# Shaping a minibinder against ribosomal protein uL10

A proline sat in a loop of the target, between a methionine and a threonine, its ring leaving it no backbone hydrogen to donate. That target was large ribosomal subunit protein uL10 from Chloroflexota, possibly just one domain of it.

The target sequence: MAINKAKKQEIYSSYLELLRRTQGMIITEYRGMSVKDLTAVRKALRPADCSYVVVKNTIFKIALRETGFAAPDLFEGPVAVALAHSDVAKTTKALLGIKDQPLLVLKGAVIGQAVFKAEQLEMLATMPTLEEARATLVGTLQSPATGFLALIGTPAQNLAQVLKAYSDKLSGGANDAA

We started from this three-helix minibinder: HSEEDRREVEEVFEISSELIAELAKKGMYREVLTLLAPAYVFFYEKMGKEYAKEMYRKLAEKIQ

This is the structural model for those sequences.
């Protein structure tokens, strides 16, 4: 049954609210899983301060673009996302630790404009928390941005694209003094 | 090849440190995470987990 326009708008608004509170997300496919299986996944994710949401792919991709997230080609088939509110690495680790759900497939992750492949999730799960990084913030950095444009100009990689996006934002928008 | 990788990761580290410092100064901590994550995975893929953790920690210290 097709979802009417009013229902689509309600779903879209709920996605915007969730994504505004999201630091990053892990994309999963739940094909063949029961409601009981999905409940078990939610239970396993409870310590990780995340929301595990079955999404309407077309509507969710529109909401991603509106809230500054990449919308990769990972949103095909029956997709549920783990929306990490405070700790993407912990959420990723919790999902990787689920061993009693063989039908659960981890497809990748999205953190802002950065897209991570499924094979990169084990690396991402080992990343220290942002709070740990901020707790050690002291001092002043002075470095020229020498060579940064050369790195961006090489064949595109996920990192190069993200570095370029933020470098452009800092240079072109709010950073006329430099 | 290890020397070339070392130079490459050092350049990425220096550029990332500068960008993180600017983002943090502006209070843009979500954007700091958005930069830190792909940098960490880059260091991990080039040099391994322990190196990546050390570079991540050093990035955090450099933006102090």
């Amino acid at each position: 049954m097709a979802i009417n326009k009013a229902k689509k708008q309600e779903i879209y608004s709920s996605y915007l609210e969730l994504l505004r509170r999201t630091q990053g997300m892990i994309i999963t496919e739940y094909r063949g899983m029961s409601v009981k299986d999905l409940t078990a996944v939610r239970k396993a994710l409870r310590p990780a301060d995340c929301s595990y949401v079955v999404v309407k792919n077309t509507i969710f991709k529109i909401a991603l673009r509106e809230t500054g997230f990449a919308a990769p080609d990972l949103f095909e088939g029956p997709v549920a996302v783990a929306l990490a509110h405070s700790d993407v690495a912990k959420t990723t680790k919790a999902l990787l630790g689920i061993k009693d759900q063989p039908l659960l497939v981890l497809k990748g992750a999205v953190i802002g404009q950065a897209v991570f492949k499924a094979e990169q999730l084990e690396m991402l799960a080992t990343m220290p928390t942002l709070e740990e990084a901020r707790a050690t913030l002291v001092g002043t950095l002075q470095s020229p941005a020498t060579g940064f444009l050369a790195l961006i100009g090489t064949p595109a990689q996920n990192l190069a694209q993200v570095l370029k996006a933020y470098s452009d934002k800092l240079s072109g928008g709010a950073n006329d003094a430099a | 090849h290890s020397e070339e990788d070392r130079r490459e990761v050092e350049e990425v580290f220096e550029i990332s440190s500068e960008l993180i410092a600017e983002l943090a100064k502006k209070g843009m901590y979500r954007e700091v995470l958005t930069l830190l994550a792909p940098a960490y995975v880059f260091f991990y893929e080039k040099m391994g987990k322990e190196y990546a953790k050390e570079m991540y920690r050093k990035l955090a210290e450099k933006i102090q």

Every structure and every effect on binding here was a computational judgment, resting on a prediction model's view of the interface, and nothing was measured. Each candidate was built from the best design so far, the incumbent, and compared with it. All substitutions were in the 64-residue binder; higher residue numbers belong to the target, and I'll flag the target's low-numbered ones.

## 1. Positions 19, 36, 44 and 60

We began with tyrosine in place of Leu19, methionine in place of Leu36, valine in place of Tyr44 and phenylalanine in place of Ala60. Tyr44 had rested on Met123. The rest had only grazed the target: Leu19 at Leu163, Ser167 and Leu170, Leu36 at Met127 and Leu130, and Ala60 at Ala133.

The candidate came out far behind in the prediction. Tyr19 met Leu163 and Ser167, Val44 kept Met123, Phe60 reached Leu130, Ala133 and Arg134, and Met36 held nothing consistently. The binder moved, perhaps to accommodate the new rings, but no substitution could be singled out.

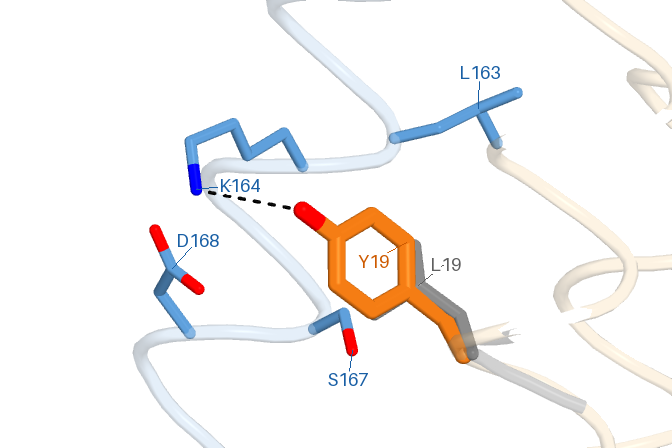
Tyrosine in place of Leu19 near Leu163 and Ser167, with the old side chain gray, the new one orange and target residues blue. Dashes in these pictures mark polar contacts in a single prediction; the text counts only contacts that most of the models share.

## 2. Positions 11 and 62

Next came lysine in place of Glu11, which had brushed Leu151, and phenylalanine in place of Lys62, which had no regular partner.

This candidate ranked higher and became the incumbent. Neither new side chain held the target consistently, although the binder resettled and Ile15 took over Leu163 from Leu35. The contacts left the gain unexplained.

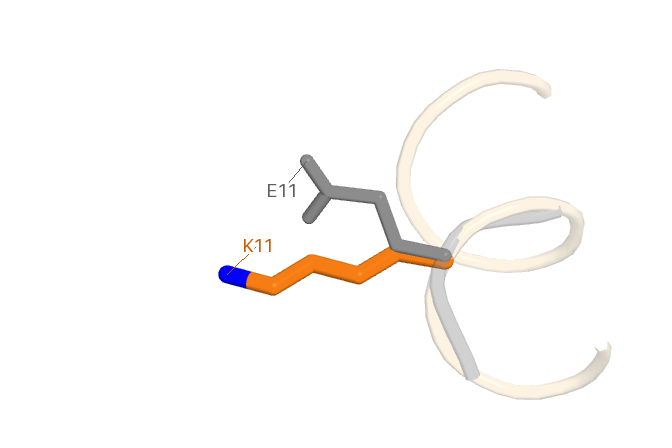
Lysine in place of Glu11, with no target residue close enough to draw.

## 3. Positions 44 and 56

Here we had valine in place of Tyr44 and leucine in place of Tyr56. Tyr44 had covered Met123, while Tyr56 lay against Met127, Pro128 and Ala133 and hydrogen-bonded to the backbone of that loop proline.

By the model, this candidate was much less likely to bind. Both replacements kept their nonpolar partners, but the hydrogen bond vanished. Leucine has no hydroxyl to offer, and the loss of aromatic surface at either position may also have mattered.

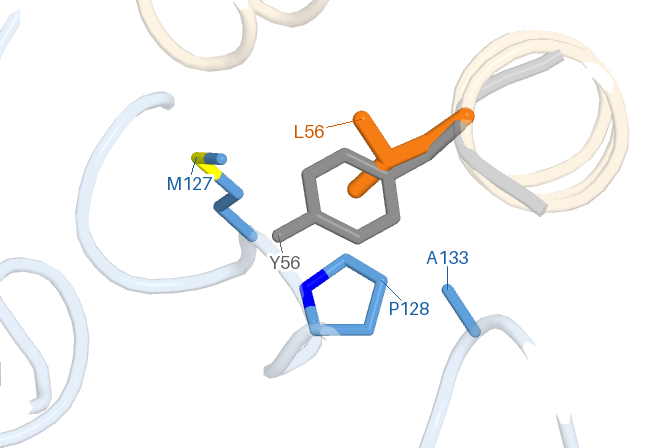
Leucine in place of Tyr56 beside Met127, Pro128 and Ala133.

## 4. Positions 18, 44, 53 and 60

This candidate carried phenylalanine in place of Glu18, aspartate in place of Tyr44, histidine in place of Lys53 and tyrosine in place of Ala60. Glu18 had been unengaged; Tyr44 touched Met123, Lys53 touched Thr126 and Pro128, and Ala60 touched Ala133.

It ranked far lower, and the model could not place it reliably. A charge against methionine or crowding near Ala133 were plausible, untested causes.

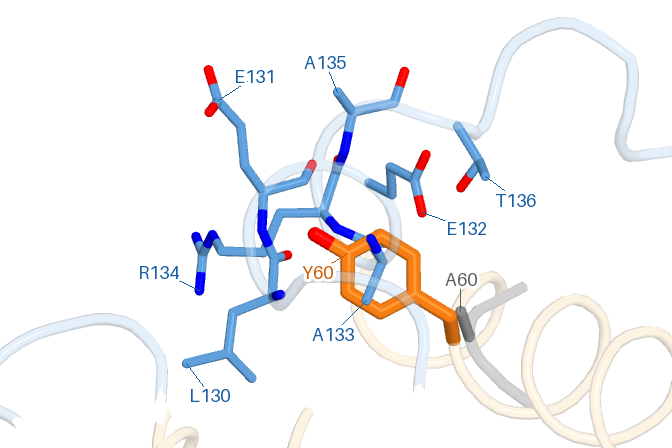
Tyrosine in place of Ala60, overlaid on the earlier pose beside target residues Leu130 through Thr136.

## 5. Positions 37 and 56

Then came glutamine in place of Ala37 and serine in place of Tyr56. The alanine had nestled among Ile111, Phe116 and Met127, and the tyrosine had gripped the Pro128 loop.

The pair fell far behind in the prediction, with no trustworthy binding arrangement. Glutamine probably suited that snug, greasy spot poorly, and serine's hydroxyl lacked tyrosine's reach. Either could have been responsible.

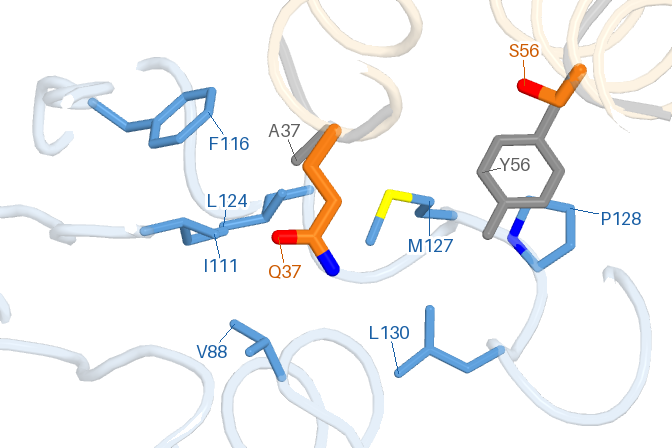
Glutamine in place of Ala37 and serine in place of Tyr56, overlaid on the earlier pose near Ile111, Phe116, Met127 and Pro128.

## 6. Positions 40 and 49

Now consider lysine in place of Tyr40 and tyrosine in place of Lys49. Tyr40 had hydrogen-bonded to both the backbone and side chain of Thr126 while lying along Thr126, Met127 and Pro128. Lys49 had leaned on Thr126.

The model judged binding much less likely and found no dependable placement. A ring at 49 apparently could not stand in for one at 40, though it may have done harm of its own.

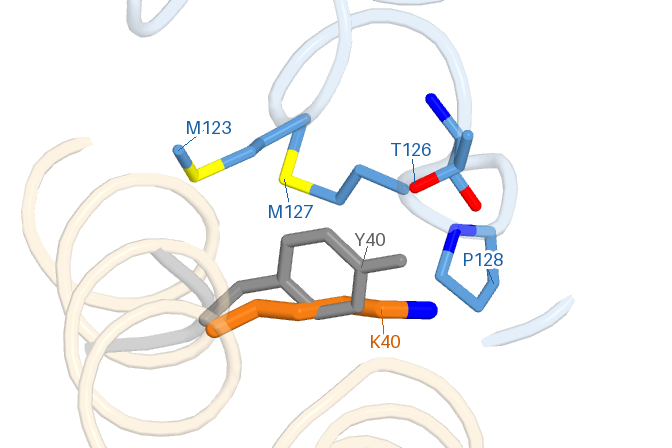
Lysine in place of Tyr40, overlaid on the earlier pose near Met123, Thr126, Met127 and Pro128.

## 7. Position 18

This candidate had only aspartate in place of Glu18, a first-helix residue with no lasting target contact.

It came out about level in the prediction, and the incumbent stayed. Asp18 was equally unengaged. The binder's Leu23 and Lys26 picked up Leu170, while Thr34 lost Gly112 and Ala37 lost Phe116. Shortening an idle side chain while keeping its charge seemed to matter little.

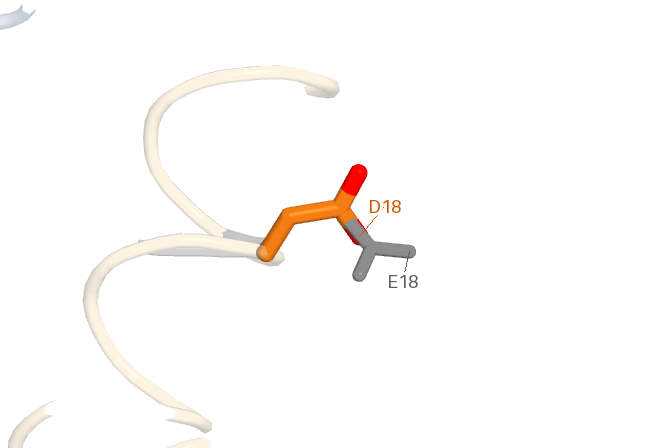
Aspartate in place of Glu18, with no target residue within drawing range.

## 8. Positions 15, 18, 19 and 60

We moved on to valine in place of Ile15, tyrosine in place of Glu18, isoleucine in place of Leu19 and leucine in place of Ala60. Ile15 had touched Val162 and Leu163, Leu19 Ser167, and Ala60 Ala133; Glu18 had been free.

The candidate ranked lower. Val15 kept only Leu163, Tyr18 skimmed Ala145, Ile19 met Leu163 and Leu170, and Leu60 added Leu130. The extra contacts did not pay, possibly because valine and isoleucine, branched close to the backbone, favor helices less than leucine does, or because position 60 had little room.

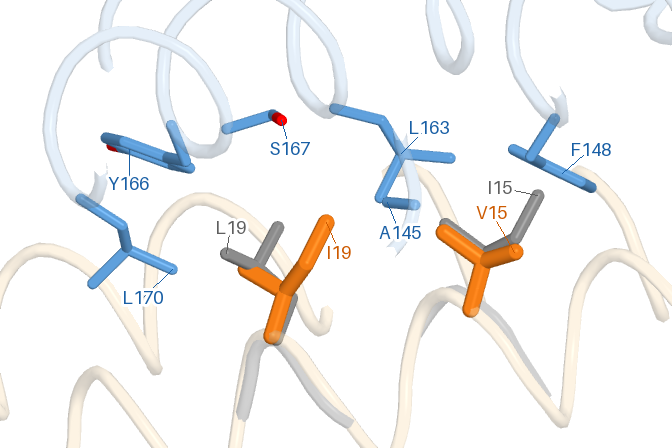
Valine in place of Ile15 and isoleucine in place of Leu19 near Leu163, Tyr166, Ser167 and Leu170.

## 9. Position 40

The sole substitution here was methionine in place of Tyr40, the residue bonded to Thr126 and stretched along Met127 and Pro128.

It came out far behind in the prediction, with no credible docked structure. This time the cause was isolated. Methionine was greasy enough, but like lysine it lacked the flat ring and hydroxyl, suggesting that the loop needed tyrosine's combination of shape and hydrogen bonding.

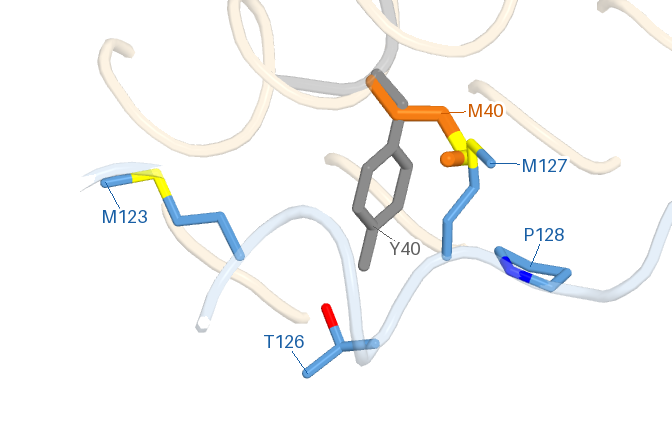
Methionine in place of Tyr40, overlaid on the earlier pose beside Met123, Thr126, Met127 and Pro128.

## 10. Position 35

Next was isoleucine in place of Leu35, which had lain against Tyr166 and Leu170.

By the model, this candidate was more likely to bind, and it became the incumbent. Ile35 kept Tyr166 and traded Leu170 for Leu163. The binder's Leu23 took up Leu170, Lys26 bonded to that residue's backbone, and Leu33 reached the target's Gln23. The same atoms, branched differently, apparently seated the binder better against this target helix.

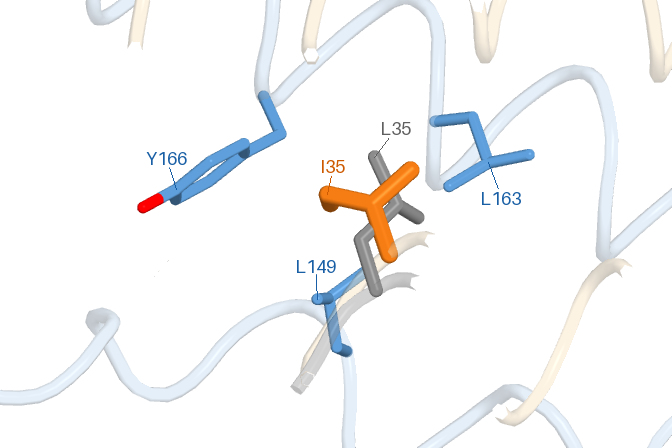
Isoleucine in place of Leu35 near Leu149, Leu163 and Tyr166.

## 11. Position 63

Near the binder's tail we had tryptophan in place of Ile63, which had touched Leu130 and Arg134.

The candidate ranked far lower. Trp63 kept the same partners, but the binder shifted, pulling Ile15 off Ala160 and Leu163, and Leu19 off Ser167. The bulky ring may have levered the first helix away from the target.

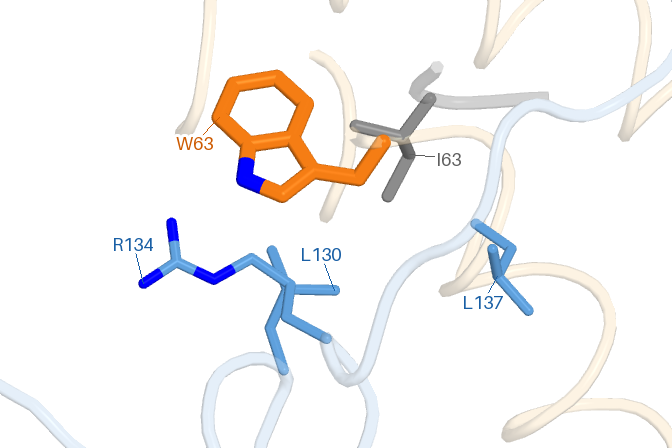
Tryptophan in place of Ile63 beside Leu130, Arg134 and Leu137.

## 12. Positions 18, 30, 38 and 63

This candidate combined lysine in place of Glu18, phenylalanine in place of Arg30, alanine in place of Pro38 and valine in place of Ile63. Glu18 had been idle. Arg30 had bonded to the backbone of the target's Arg20 and Thr22 and touched Leu141; Pro38 had met Ala114, Phe116 and Ile152; Ile63 had met Leu130 and Arg134.

It came out ahead in the prediction, and all four were carried forward. Phe30 lay against Gly68, Phe69 and Gly112, where glycines can let a ring approach the backbone. Ala38 only brushed Ala114 and Phe116, but removing proline may have steadied the second helix. Val63 kept Leu130, and Lys18 stayed free. The credit belonged to the group.

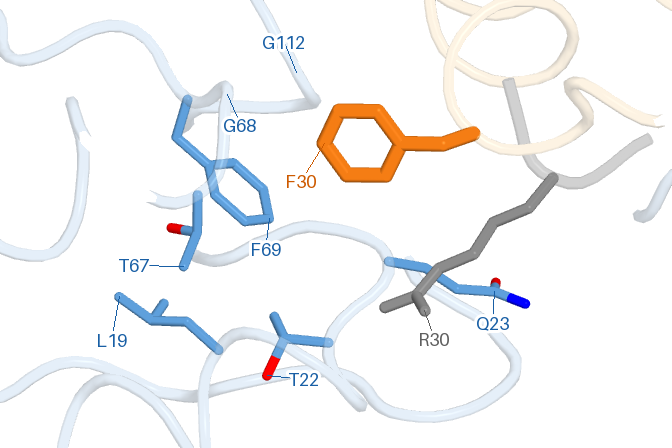
Phenylalanine in place of Arg30 near the target's Thr22, Gln23, Gly68, Phe69 and Gly112.

## 13. Positions 17 and 37

Then we had valine in place of Ser17, which had no regular contact, and tryptophan in place of Ala37, which sat against Ile111 and Met127.

Binding became much less likely by the model, and no reliable pose emerged. Position 37 was the stronger suspect: glutamine and tryptophan differ in chemistry, but both are much larger than alanine. Neither was tested alone.

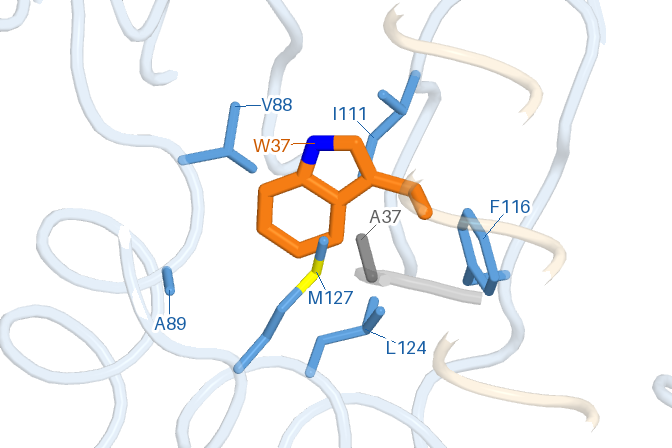
Tryptophan in place of Ala37 among Val88, Ile111, Phe116, Leu124 and Met127.

## 14. Positions 19 and 23

The first helix received asparagine in place of Leu19 and tyrosine in place of Leu23. The former leucine had touched Leu163 and Ser167, the latter Leu170.

The candidate ranked about the same, leaving the incumbent standing. Asn19 retained only Leu163, while Tyr23 lay against Tyr166 and Leu170 and bonded to the Tyr166 backbone. A gain may have offset a loss, or both positions were simply tolerant.

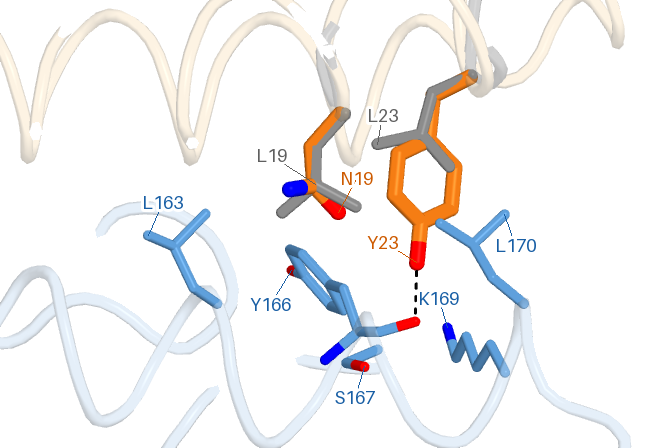
Asparagine in place of Leu19 and tyrosine in place of Leu23 near Leu163, Tyr166, Ser167 and Leu170.

## 15. Positions 23 and 56

Here came alanine in place of Leu23, which touched Leu170, and glycine in place of Tyr56. In this incumbent, Tyr56 ran along Met127 through Leu130 and Ala133, bonding to the backbone of Pro128 and Leu130.

The prediction put the candidate far behind. Neither replacement kept a lasting hold on the target. Losing the tyrosine's broad grip probably cost more, and glycine may also have loosened the third helix.

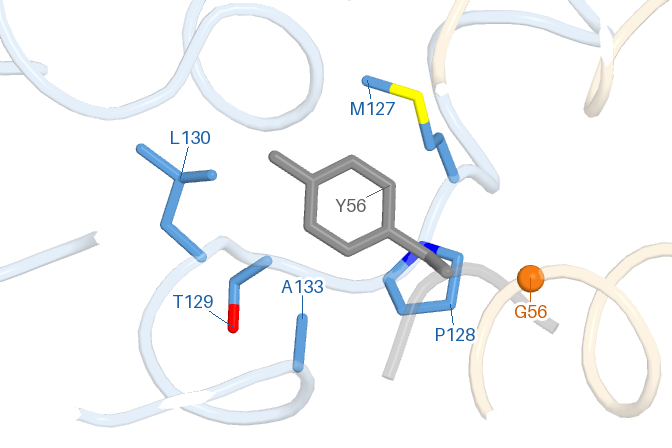
Glycine in place of Tyr56 beside Met127, Pro128, Thr129, Leu130 and Ala133.

## 16. Positions 11, 17, 31 and 61

This candidate had leucine in place of Lys11, tryptophan in place of Ser17, phenylalanine in place of Glu31 and threonine in place of Glu61. Glu31 had rested on Tyr166. Lys11 had grazed Ala150, Glu61 had grazed Leu137 and Leu141, and Ser17 had been free.

It ranked lower. Phe31 went to Gln113 rather than Tyr166, Thr34 moved from Gly112 to Gln113 and Ala114, and the other new residues found no consistent partner. Leaving Tyr166 or exposing greasy side chains may have been the cost.

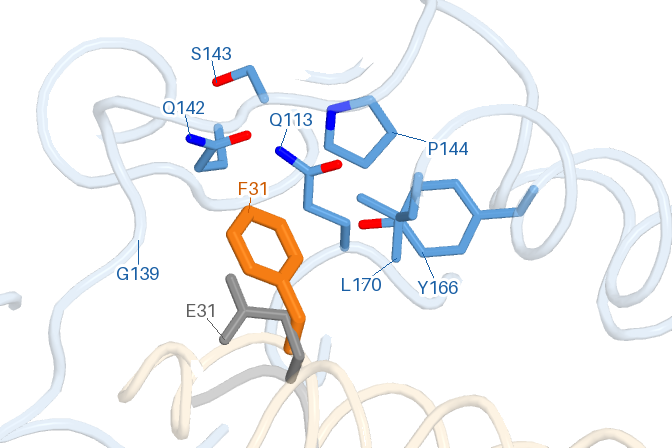
Phenylalanine in place of Glu31 near Gln113, Pro144, Tyr166 and Leu170.

## 17. Positions 14, 23, 31 and 45

Now take tyrosine in place of Glu14, methionine in place of Leu23, lysine in place of Glu31 and arginine in place of Glu45. Glu14 had been free, Leu23 had touched Leu170, and Glu31 Tyr166. Glu45 had hydrogen-bonded to Gln120 while leaning on Met123.

The candidate came out behind in the prediction. Tyr14 stayed unengaged, Met23 merely skimmed Tyr166 and Leu170, and Lys31 kept Tyr166. Arg45 kept Met123 but lost the Gln120 bond, one plausible cause among several.

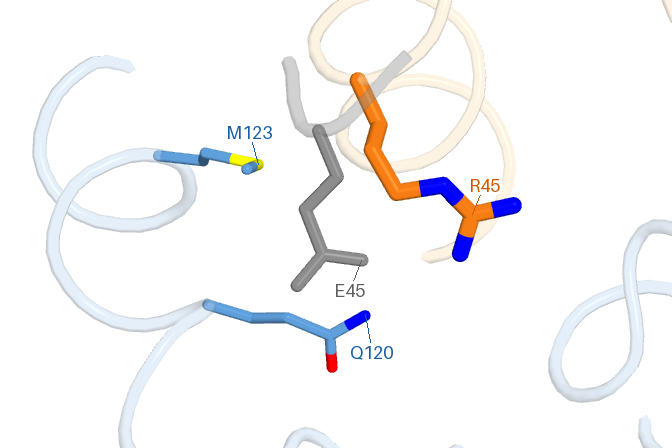
Arginine in place of Glu45 beside Gln120 and Met123.

## What this target wants

The best design was candidate 12, which ranked far higher than the start and had a confidently predicted interface. It carried Lys11, Lys18, Phe30, Ile35, Ala38, Phe62 and Val63, with Phe62 now touching Gln142 and Ser143.

Its sequence: HSEEDRREVEKVFEISSKLIAELAKKGMYFEVLTILAAAYVFFYEKMGKEYAKEMYRKLAEFVQ

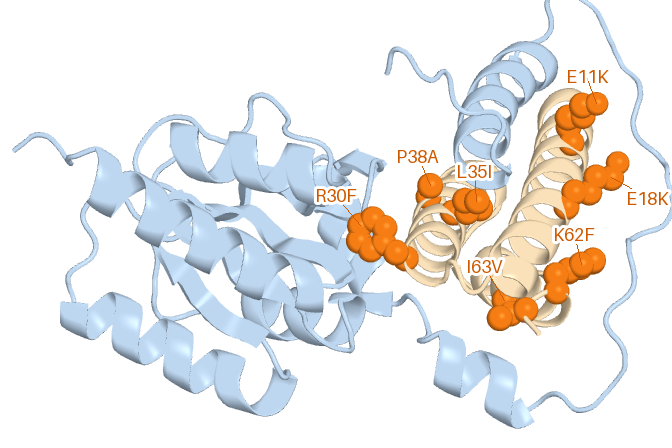
The final complex, with the target pale blue, the binder pale orange and side chains that differ from the start as orange spheres.

The predictions favored binder tyrosines at 40 and 56, laying rings along the target's Pro128 loop and hydrogen-bonding to its backbone. The evidence was cleanest for Tyr40. They also favored tiny Ala37 against Ile111 and Met127, and Tyr44 and Glu45 by Met123 and Gln120, though these were changed only in combinations.

Toward the target's Tyr166, they preferred isoleucine to leucine at 35, with Leu19 and Leu23 making more forgiving contacts nearby. Phe30 against the glycines and a proline-free second helix were favored as part of a group.

The model's clearest warnings were against removing those interface tyrosines and against a bulky ring at 63, where a compact aliphatic residue served. Larger residues at 37 or 60 appeared only in candidates that ranked lower. Overall, the predictions favored a well-fitted side chain over a merely bigger or greasier one.